Mutations in a nanobody designed against ribonuclease P protein

The target was the ribonuclease P protein component from Mycoplasmatota.

Target sequence: MNKRYRLKRNEEIARIVRGRKRVSSPSFTLYYQKNNLKTNLYAISVGKKYGSAVERNYAKRVVREIMRPLLDVLPHVSVLIVVKEGSKTLKFLQLKEELTQLINQINQKINIEEN

Starting nanobody (VHH) sequence: EVQLQASGGGLVQAGGSLRLSCAASRSISSFEFMGWYRQAPGKQRELVASIGISGRTIYPDSVKGRFAISRDNAENTVYLQMNSLKPEDTAVYYCNTITRSLRQFWGQGTQVTVSS

A model of the two together, with the target as the first chain:
């Protein structure tokens, strides 16, 4: 993960979750909040029930690869990406489609709020 | 430039069905996503159905099992079949397309009103 995009602080992560702004699919839940920074921040959460450490690390690598180009189109948000068990049965292209559509929903919701 | 024309809205009793159509001015086979959103008064616009270029569909829990999105590439049209309609489904429904560069194009809304 490029460190400049890393959502680091636990209190910020908790605040995003408590804000109750989220979008979901079978493979992911994204909690989000507009930030006042010049960059987008994100973190990836894969719970221990998802699988082994190897499986969880693989899931994080896949999400990082998908997110890399998407960071250029987000409108200054902080995002927690929760990976769900539904992701295990999908190929990379299907995961990319799901995650990209969730990012587009966030873009819509943030742009509407600014207007 | 993409022009989208939504139709098929109307007044229906709870438990009823409607089928929305969205006709595109260009071939729909090249878009990354096509989908339907809705906006009720005083609420944010929300996704109700999306279909990707791979054919994979996405629905929020509020409509899952009741709504079905499909596309007909030959007719350049996307459909939303809405079954078991509830008063909370009352909203203006919009279709959209999303390109591979993530630009969005929107149709005009069509009103759906579900009476109790």
């Amino acid at each position: 993960m490029n460190k400049r995009y890393r959502l680091k602080r636990n209190e910020e992560i908790a605040r995003i979750v408590r804000g109750r702004k989220r979008v979901s699919s079978p493979s992911f839940t994204l909690y989000y909040q507009k930030n006042n920074l010049k960059t987008n921040l994100y973190a990836i959460s894969v719970g221990k029930k998802y699988g082994s450490a190897v499986e969880r690390n693989y899931a994080k690598r896949v999400v990082r690869e998908i997110m890399r180009p998407l960071l250029d189109v987000l409108p200054h948000v902080s995002v927690l990406i929760v990976v769900k068990e539904g992701s295990k049965t999908l190929k990379f292209l299907q995961l990319k489609e799901e995650l990209t559509q969730l990012i587009n929903q966030i873009n819509q919701k943030i742009n509407i709020e600014e207007n | 430039e993409v022009q989208l024309q939504a139709s098929g809205g109307g007044l229906v009793q709870a438990g009823g069905s409607l089928r929305l159509s969205c006709a595109a001015s260009r071939s729909i086979s090249s878009f990354e996503f096509m989908g339907w959103y809705r906006q009720a008064p005083g609420k944010q616009r929300e996704l109700v159905a999306s279909i990707g270029i791979s054919g994979r569909t996405i629905y929020p829990d509020s409509v899952k099992g009741r709504f079905a999105i499909s596309r007909d590439n030959a007719e350049n049209t996307v459909y939303l079949q809405m079954n078991s309609l509830k008063p909370e489904d009352t909203a203006v429904y919009y279709c959209n397309t999303i390109t591979r560069s993530l630009r969005q194009f929107w149709g005009q809304g069509t009103q759906v009103t579900v009476s109790s």

All structures and outcomes reported here came from computed predictions, and none was measured.

The first mutant carried Leu102Asp in CDR3 of the nanobody (numbered sequentially along the chain). Leu102 had no assignable partners, because the starting design could not be placed reliably on the target. The mutation was expected to hurt, and the starting design remained the running best. The mutant also lacked a dependable pose, so no contact explained the cost of exchanging a hydrophobic side chain for an acid.

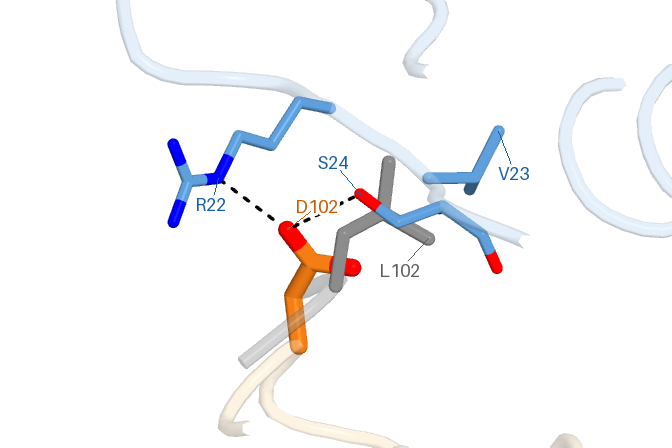
Leu102Asp near target Arg22, Val23 and Ser24, with the old binder laid onto the new pose, the old side chain in gray, the new one in orange and target residues in blue. Here and below, any dashes link polar atoms that lie close in one sampled model; the text goes by what most predictions agree on, which may be fewer bonds.

Asn96Ala removed an amide from the base of CDR3, where the original contacts were likewise unknown. This change was also expected to hurt and was dropped. Alanine cannot form side-chain hydrogen bonds, but with the complex still uncertain, no particular lost bond could be identified.

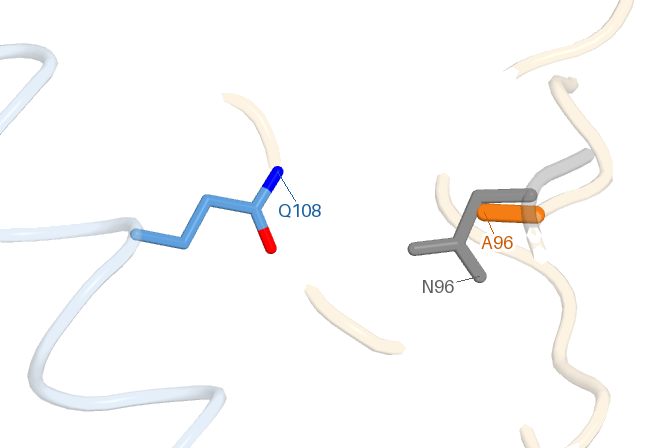
Asn96Ala with target Gln108.

Ile53Val/Arg56Asn shortened two CDR2 residues with no established partners and removed a positive charge. The pair was expected to make little difference and was not kept. In the mutant, Val53 lay against target Leu93 and formed a backbone hydrogen bond to target Glu97, while Asn56 only grazed target Gln94, Glu97 and Glu98. CDR2 thus lay beside a target helix, although this brought no overall gain.

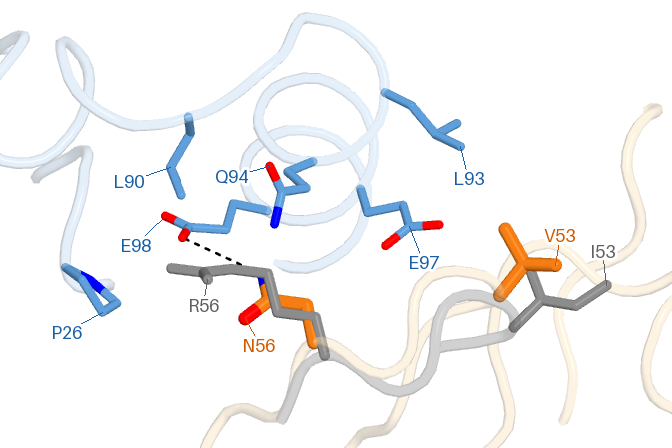
Ile53Val/Arg56Asn with target Leu93, Gln94, Glu97 and Glu98.

In CDR1, Glu32Tyr replaced an acid of undetermined contacts with an aromatic residue. Relative to the starting design, it was expected to hurt. No reliable binding geometry emerged, which left the reason open.

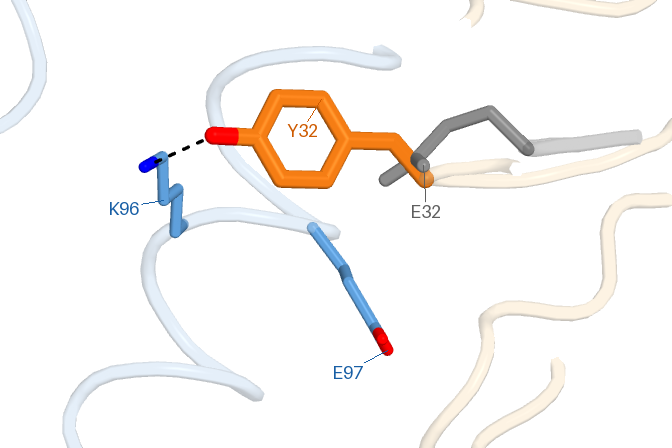
Glu32Tyr beside target Lys96 and Glu97.

Ile58Lys put a flexible, positively charged side chain in place of a CDR2 isoleucine whose partners were undefined. The substitution was expected to hurt. The nanobody's position remained unresolved, and there was no evidence that the lysine had found an acidic partner.

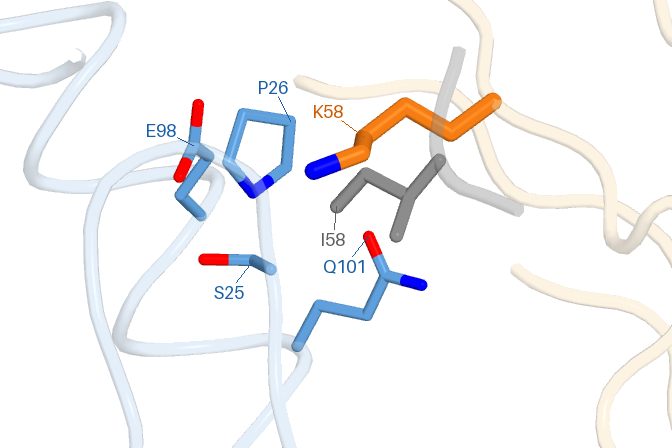
Ile58Lys with target Ser25, Pro26, Glu98 and Gln101.

Ser50Asn/Arg56Lys enlarged one polar CDR2 residue and exchanged the basic group of another, neither having known contacts. Together they were expected to hurt, so the starting design still stood. The modelled complex was too uncertain to show which mutation was responsible.

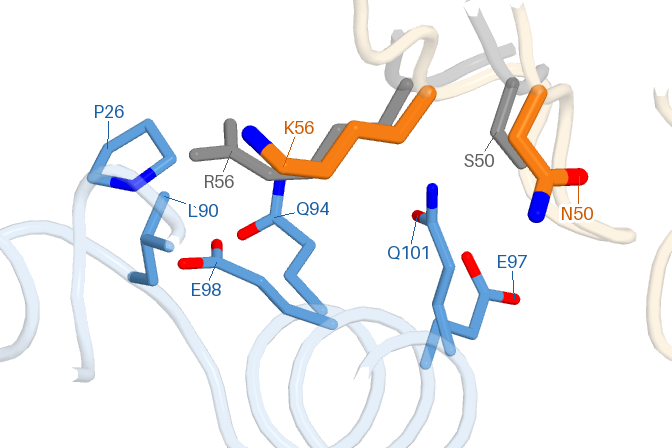
Ser50Asn/Arg56Lys with target Leu90, Gln94, Glu98 and Gln101.

Phe33Val exchanged a large CDR1 ring, also without defined partners, for a small branched side chain. It was expected to help greatly, and the mutant became the running best. The nanobody now adopted a well-defined pose, with Val33 resting on target Glu97 and Gln101, one helical turn apart. The smaller side chain probably let the surrounding loops settle against this helix more easily.

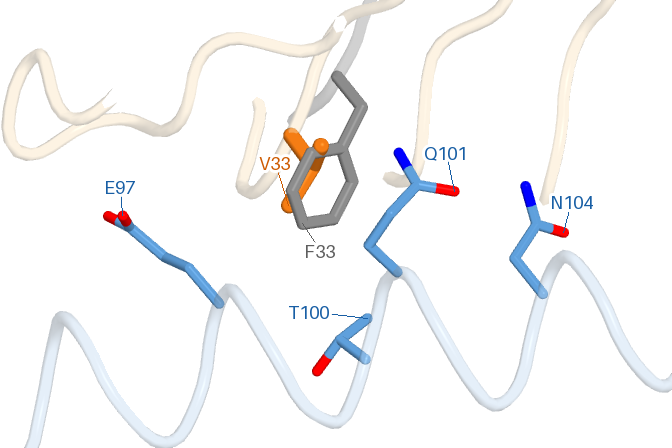
Phe33Val with target Glu97, Thr100, Gln101 and Asn104.

On the Val33 background, Ser54Lys altered a CDR2 serine that hydrogen-bonded to target Glu97 through both backbone and side chain. The mutation was expected to hurt and was discarded. Lys54 kept the backbone bond and lay against Glu97, but lost the side-chain bond and formed no salt bridge. Elsewhere, binder Ser50 and Ile51 gained hydrogen bonds to target Gln101, and binder Gly55 gained one to Glu97. However, binder Tyr37 lost its bond to Gln101, and binder Glu32 and Val33 lost their packing against target Lys96 and Glu97, respectively. A short, well-placed hydroxyl apparently suited this site better than a long side chain of complementary charge.

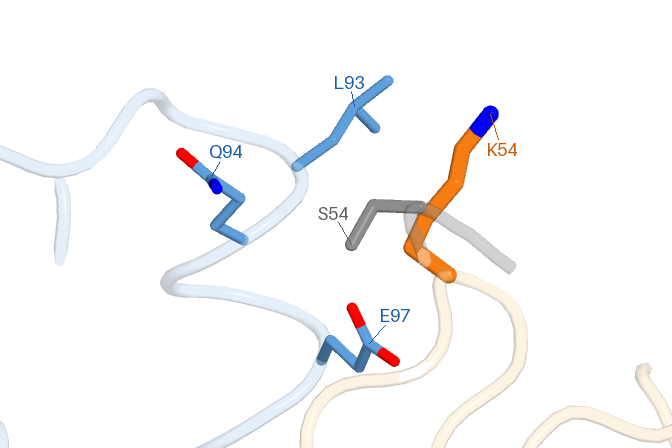
Ser54Lys with target Leu93, Gln94 and Glu97.

Ile53Ser/Leu102Gly changed hydrophobic residues in two loops. In CDR2, Ile53 had contacted target Leu93 and Glu97, with a backbone hydrogen bond to the latter, and in CDR3, Leu102 had covered target Pro69 and Leu70. The double mutation was expected to hurt severely. The nanobody no longer had a reliable placement, plausibly because two separate nonpolar anchors had been removed at once, though their individual shares could not be separated.

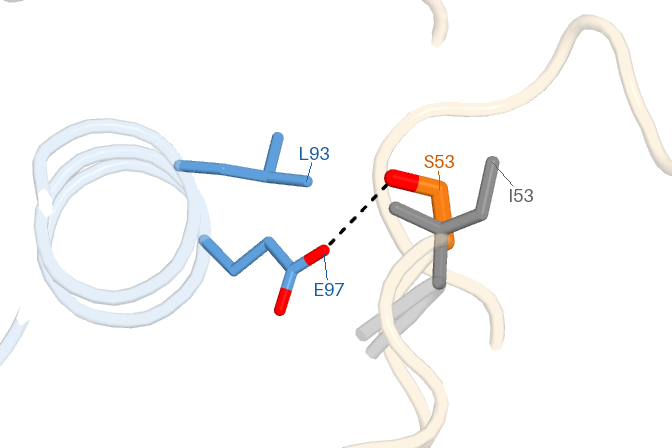
Ile53Ser with target Leu93 and Glu97.

Arg56Tyr replaced a CDR2 arginine that lay along target Leu90 and Gln94 and formed a salt bridge with target Glu98. This exchange was expected to help, and it joined Val33 in the running best. Tyr56 retained the contacts with Leu90 and Gln94, and both packed against and hydrogen-bonded to Glu98. Framework Tyr37 gained contact with target Gln105, while binder Glu32 lost its packing against target Lys96. The ring probably offered a broader, more rigid surface than arginine while its hydroxyl still satisfied the acid.

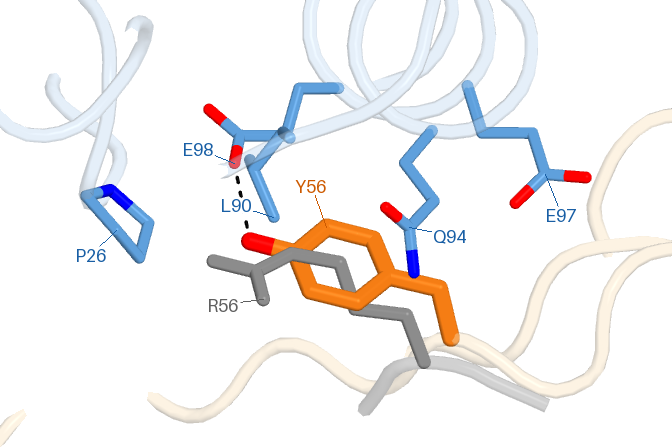
Arg56Tyr with target Leu90, Gln94 and Glu98.

Tyr56Leu/Leu102Arg took that ring away from target Leu90, Gln94 and Glu98 and put a charge where the CDR3 leucine met target Pro69 and Leu70. The combination was expected to hurt badly. Leu56 still touched Gln94 and Glu98, but neither reached Leu90 nor supplied a hydrogen bond. Arg102 lay on target Leu70 and Val73, close to the like charge of target Lys96. Both the reduced CDR2 contact and electrostatic repulsion may have contributed.

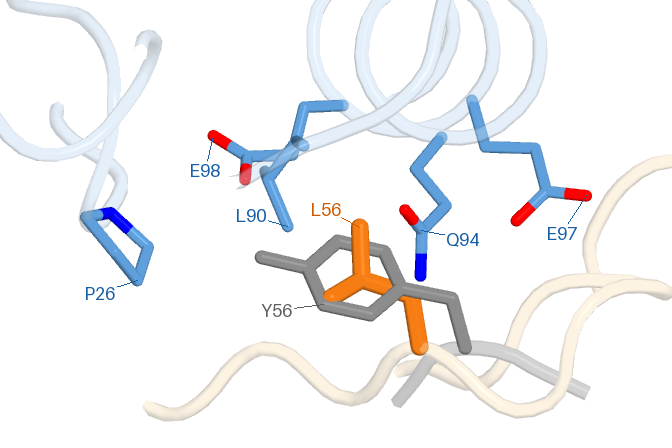
Tyr56Leu with target Leu90, Gln94 and Glu98.

Arg103Lys changed a CDR3 residue that had no persistent contact with the target. It was expected neither to help nor to hurt, and arginine was retained. Lysine found no stable partner either, consistent with a conservative exchange outside the interface.

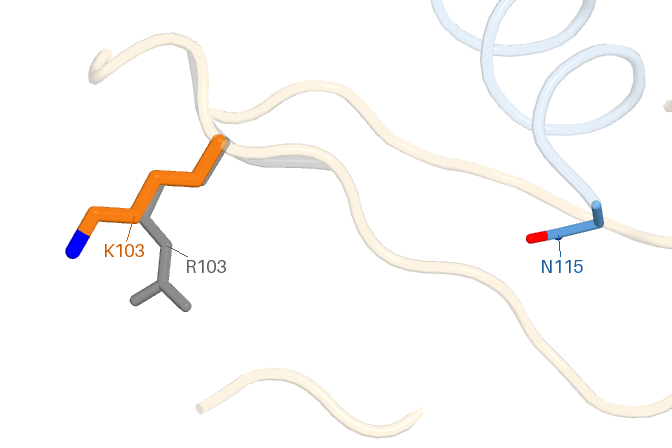
Arg103Lys with target Asn115.

In Tyr56Ser/Ile98Arg, serine replaced the tyrosine spanning target Leu90, Gln94 and Glu98, and arginine replaced a CDR3 isoleucine seated on target Thr100 and Asn104. These mutations were expected to hurt, leaving the running best unchanged. Ser56 merely brushed target Glu97. Arg98 kept the isoleucine's partners, reached target Val73 and hydrogen-bonded to Asn104, but binder Tyr37 and Asn96 lost their own bonds to that residue. Tyr37 also lost contact with target Gln105, while binder Glu32 and Ile58 gained packing against target Lys96 and Gln101, respectively. The gains seemingly did not offset the missing ring and the disturbed bonding around Asn104.

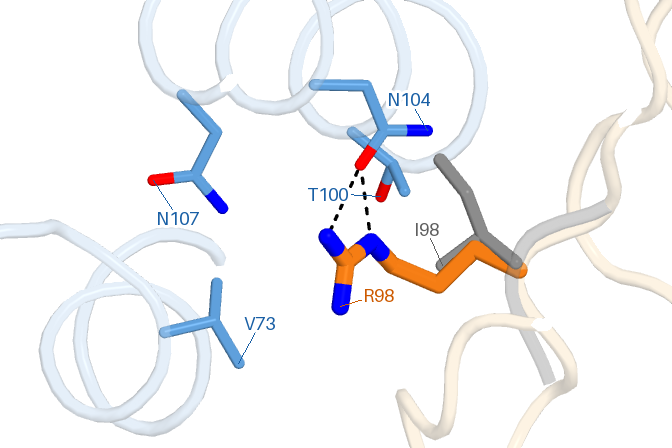
Ile98Arg with target Val73, Thr100 and Asn104.

Glu32Trp/Ile98Tyr introduced large aromatic residues into CDR1 and CDR3. Glu32 had formed a salt bridge with target Lys96, and Ile98 had rested on target Thr100 and Asn104. The pair was expected to hurt by a wide margin. Trp32 spread over target Leu93, Lys96, Glu97 and Thr100, hydrogen-bonding to the threonine, and Tyr98 kept the isoleucine's partners. Binder Gln44 gained contact with target Ile112, whereas binder Tyr37 and Gln104 lost packing against target Gln105 and Asn104, respectively. The added bulk may have shifted the nanobody on the helix, enriching local contacts at the expense of overall fit.

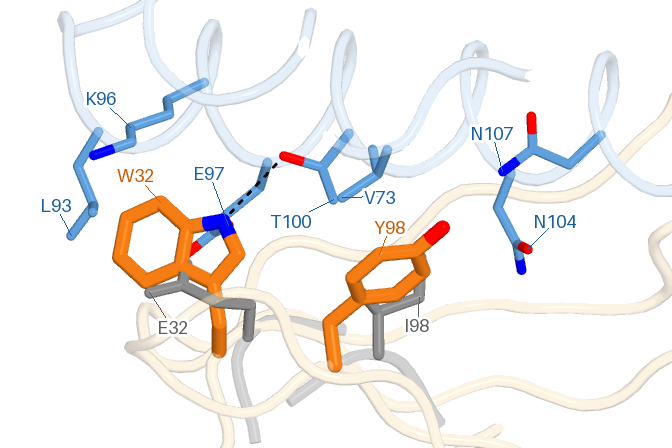
Glu32Trp/Ile98Tyr with target Leu93, Lys96, Glu97, Thr100 and Asn104.

Ile58Leu/Gln104Ala altered a CDR2 isoleucine that touched target Glu98 and a CDR3 glutamine that packed against and hydrogen-bonded to target Asn104. The two changes were expected to help, and both were carried forward. Leu58 kept Glu98 and also reached Pro26 in a target loop, while Ala104 made only marginal contact with Asn104. Leucine's different branching may have fitted the proline ring better, and the glutamine's hydrogen bond appeared dispensable, but neither mutation was tested alone.

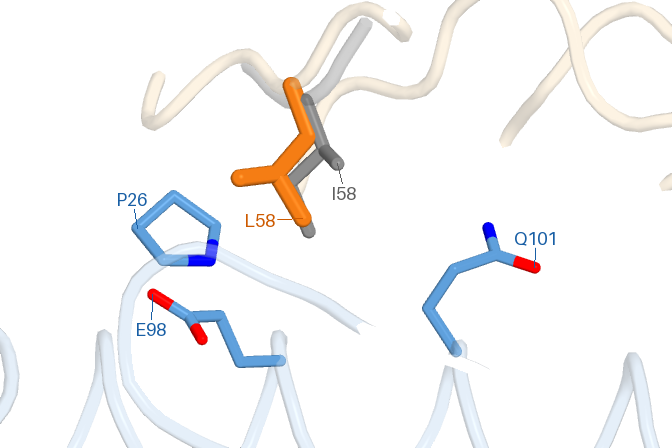
Ile58Leu with target Pro26, Glu98 and Gln101.

Glu32Ser removed the CDR1 acid, which paired with target Lys96 but also sat near the negative charge of target Glu97. Little change was expected, and the running best kept its glutamate. Ser32 scarcely reached Glu97. Losing an attraction and relieving a repulsion may have roughly cancelled.

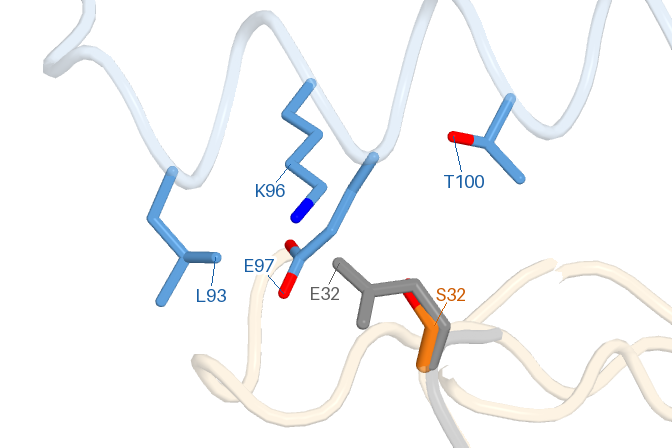
Glu32Ser with target Leu93, Lys96, Glu97 and Thr100.

Val33Phe/Leu58Ile restored two starting residues. In the running best, Val33 contacted target Glu97, Thr100 and Gln101, and Leu58 contacted target Pro26 and Glu98. The reversion was expected to hurt greatly and was rejected. Phe33 touched the same residues as valine, while Ile58 kept Glu98 and traded Pro26 for Gln101. Binder Tyr37 moved its packing from target Gln105 to Gln108, binder Ile98 lost target Thr100, and binder Leu102 gained target Val73. Given the earlier result for Phe33Val alone, the ring was probably the main cause, perhaps by displacing neighbouring parts of the interface.

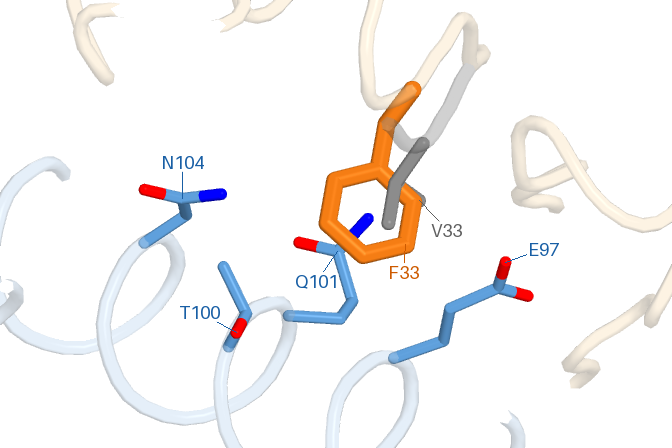
Val33Phe with target Glu97, Thr100, Gln101 and Asn104.

Glu32Leu/Ile98Val replaced the CDR1 acid beside target Lys96 and Glu97 and trimmed the CDR3 isoleucine on target Thr100 and Asn104. This pair was expected to help, and the mutant became the running best. Leu32 lay against Lys96 and Thr100, and Val98 preserved the isoleucine's contacts. Binder Ser50 gained a hydrogen bond to target Gln101, while binder Val33 lost contact with Thr100. Leucine may have relieved the repulsion from Glu97 while providing packing that serine could not, although the smaller residue at position 98 could also have contributed.

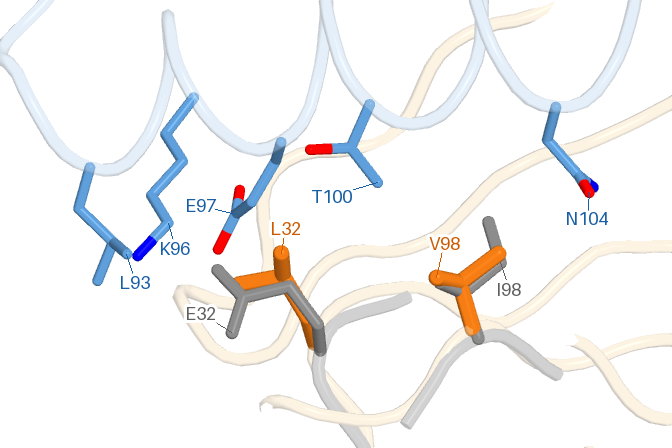
Glu32Leu/Ile98Val with target Lys96, Glu97, Thr100 and Asn104.

The best design overall carried Glu32Leu/Phe33Val/Arg56Tyr/Ile58Leu/Ile98Val/Gln104Ala. It had a confidently modelled interface and was predicted to be far better than the starting nanobody.

Final sequence: EVQLQASGGGLVQAGGSLRLSCAASRSISSFLVMGWYRQAPGKQRELVASIGISGYTLYPDSVKGRFAISRDNAENTVYLQMNSLKPEDTAVYYCNTVTRSLRAFWGQGTQVTVSS

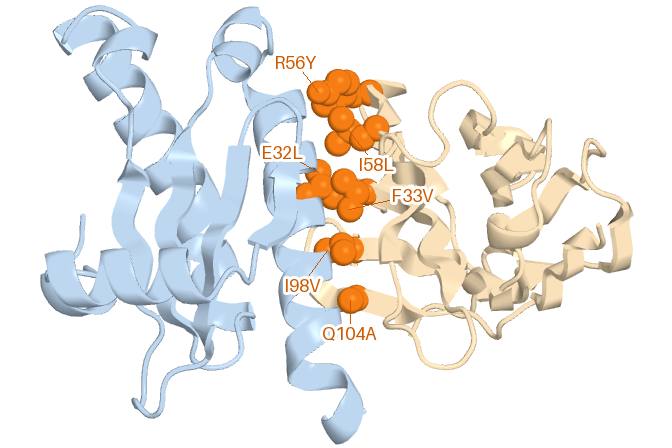
The final complex, with the target in pale blue, the binder in pale orange and the side chains that differ from the start as orange spheres.

The predictions favored a binder that lay along the target helix from Leu93 to Gln108 and presented compact aliphatic side chains to its middle. The strongest evidence was for valine at binder position 33, against target Glu97. Leu32 and Val98, supported only as a pair, covered target Lys96, Thr100 and Asn104. In CDR2, the preferred residues were a small hydrogen-bonding serine at 54 for target Glu97 and a tyrosine at 56 for target Leu90, Gln94 and Glu98. Hydrophobic contacts flanked this region, with binder Ile53 on target Leu93, binder Leu58 on target Pro26, and binder Leu102 on target Pro69 and Leu70. Farther along the helix, binder Tyr37, Ser50 and Asn96 supplied hydrogen bonds to the amides of target Gln101 and Asn104, while framework Leu47 met target Gln105 and framework Arg45 and Trp106 met target Gln108.

The predictions disfavored aromatic bulk at binder positions 32 and 33, lysine at 54 or 58, alanine at 96 and a charge at 102. Combined mutations also argued against enlarging residue 98, shrinking Tyr56, or stripping the hydrophobic side chains from 53 and 102. Although this face of the target carried several charges, the models generally favored close fit and well-placed neutral hydrogen-bonding groups over long charged side chains.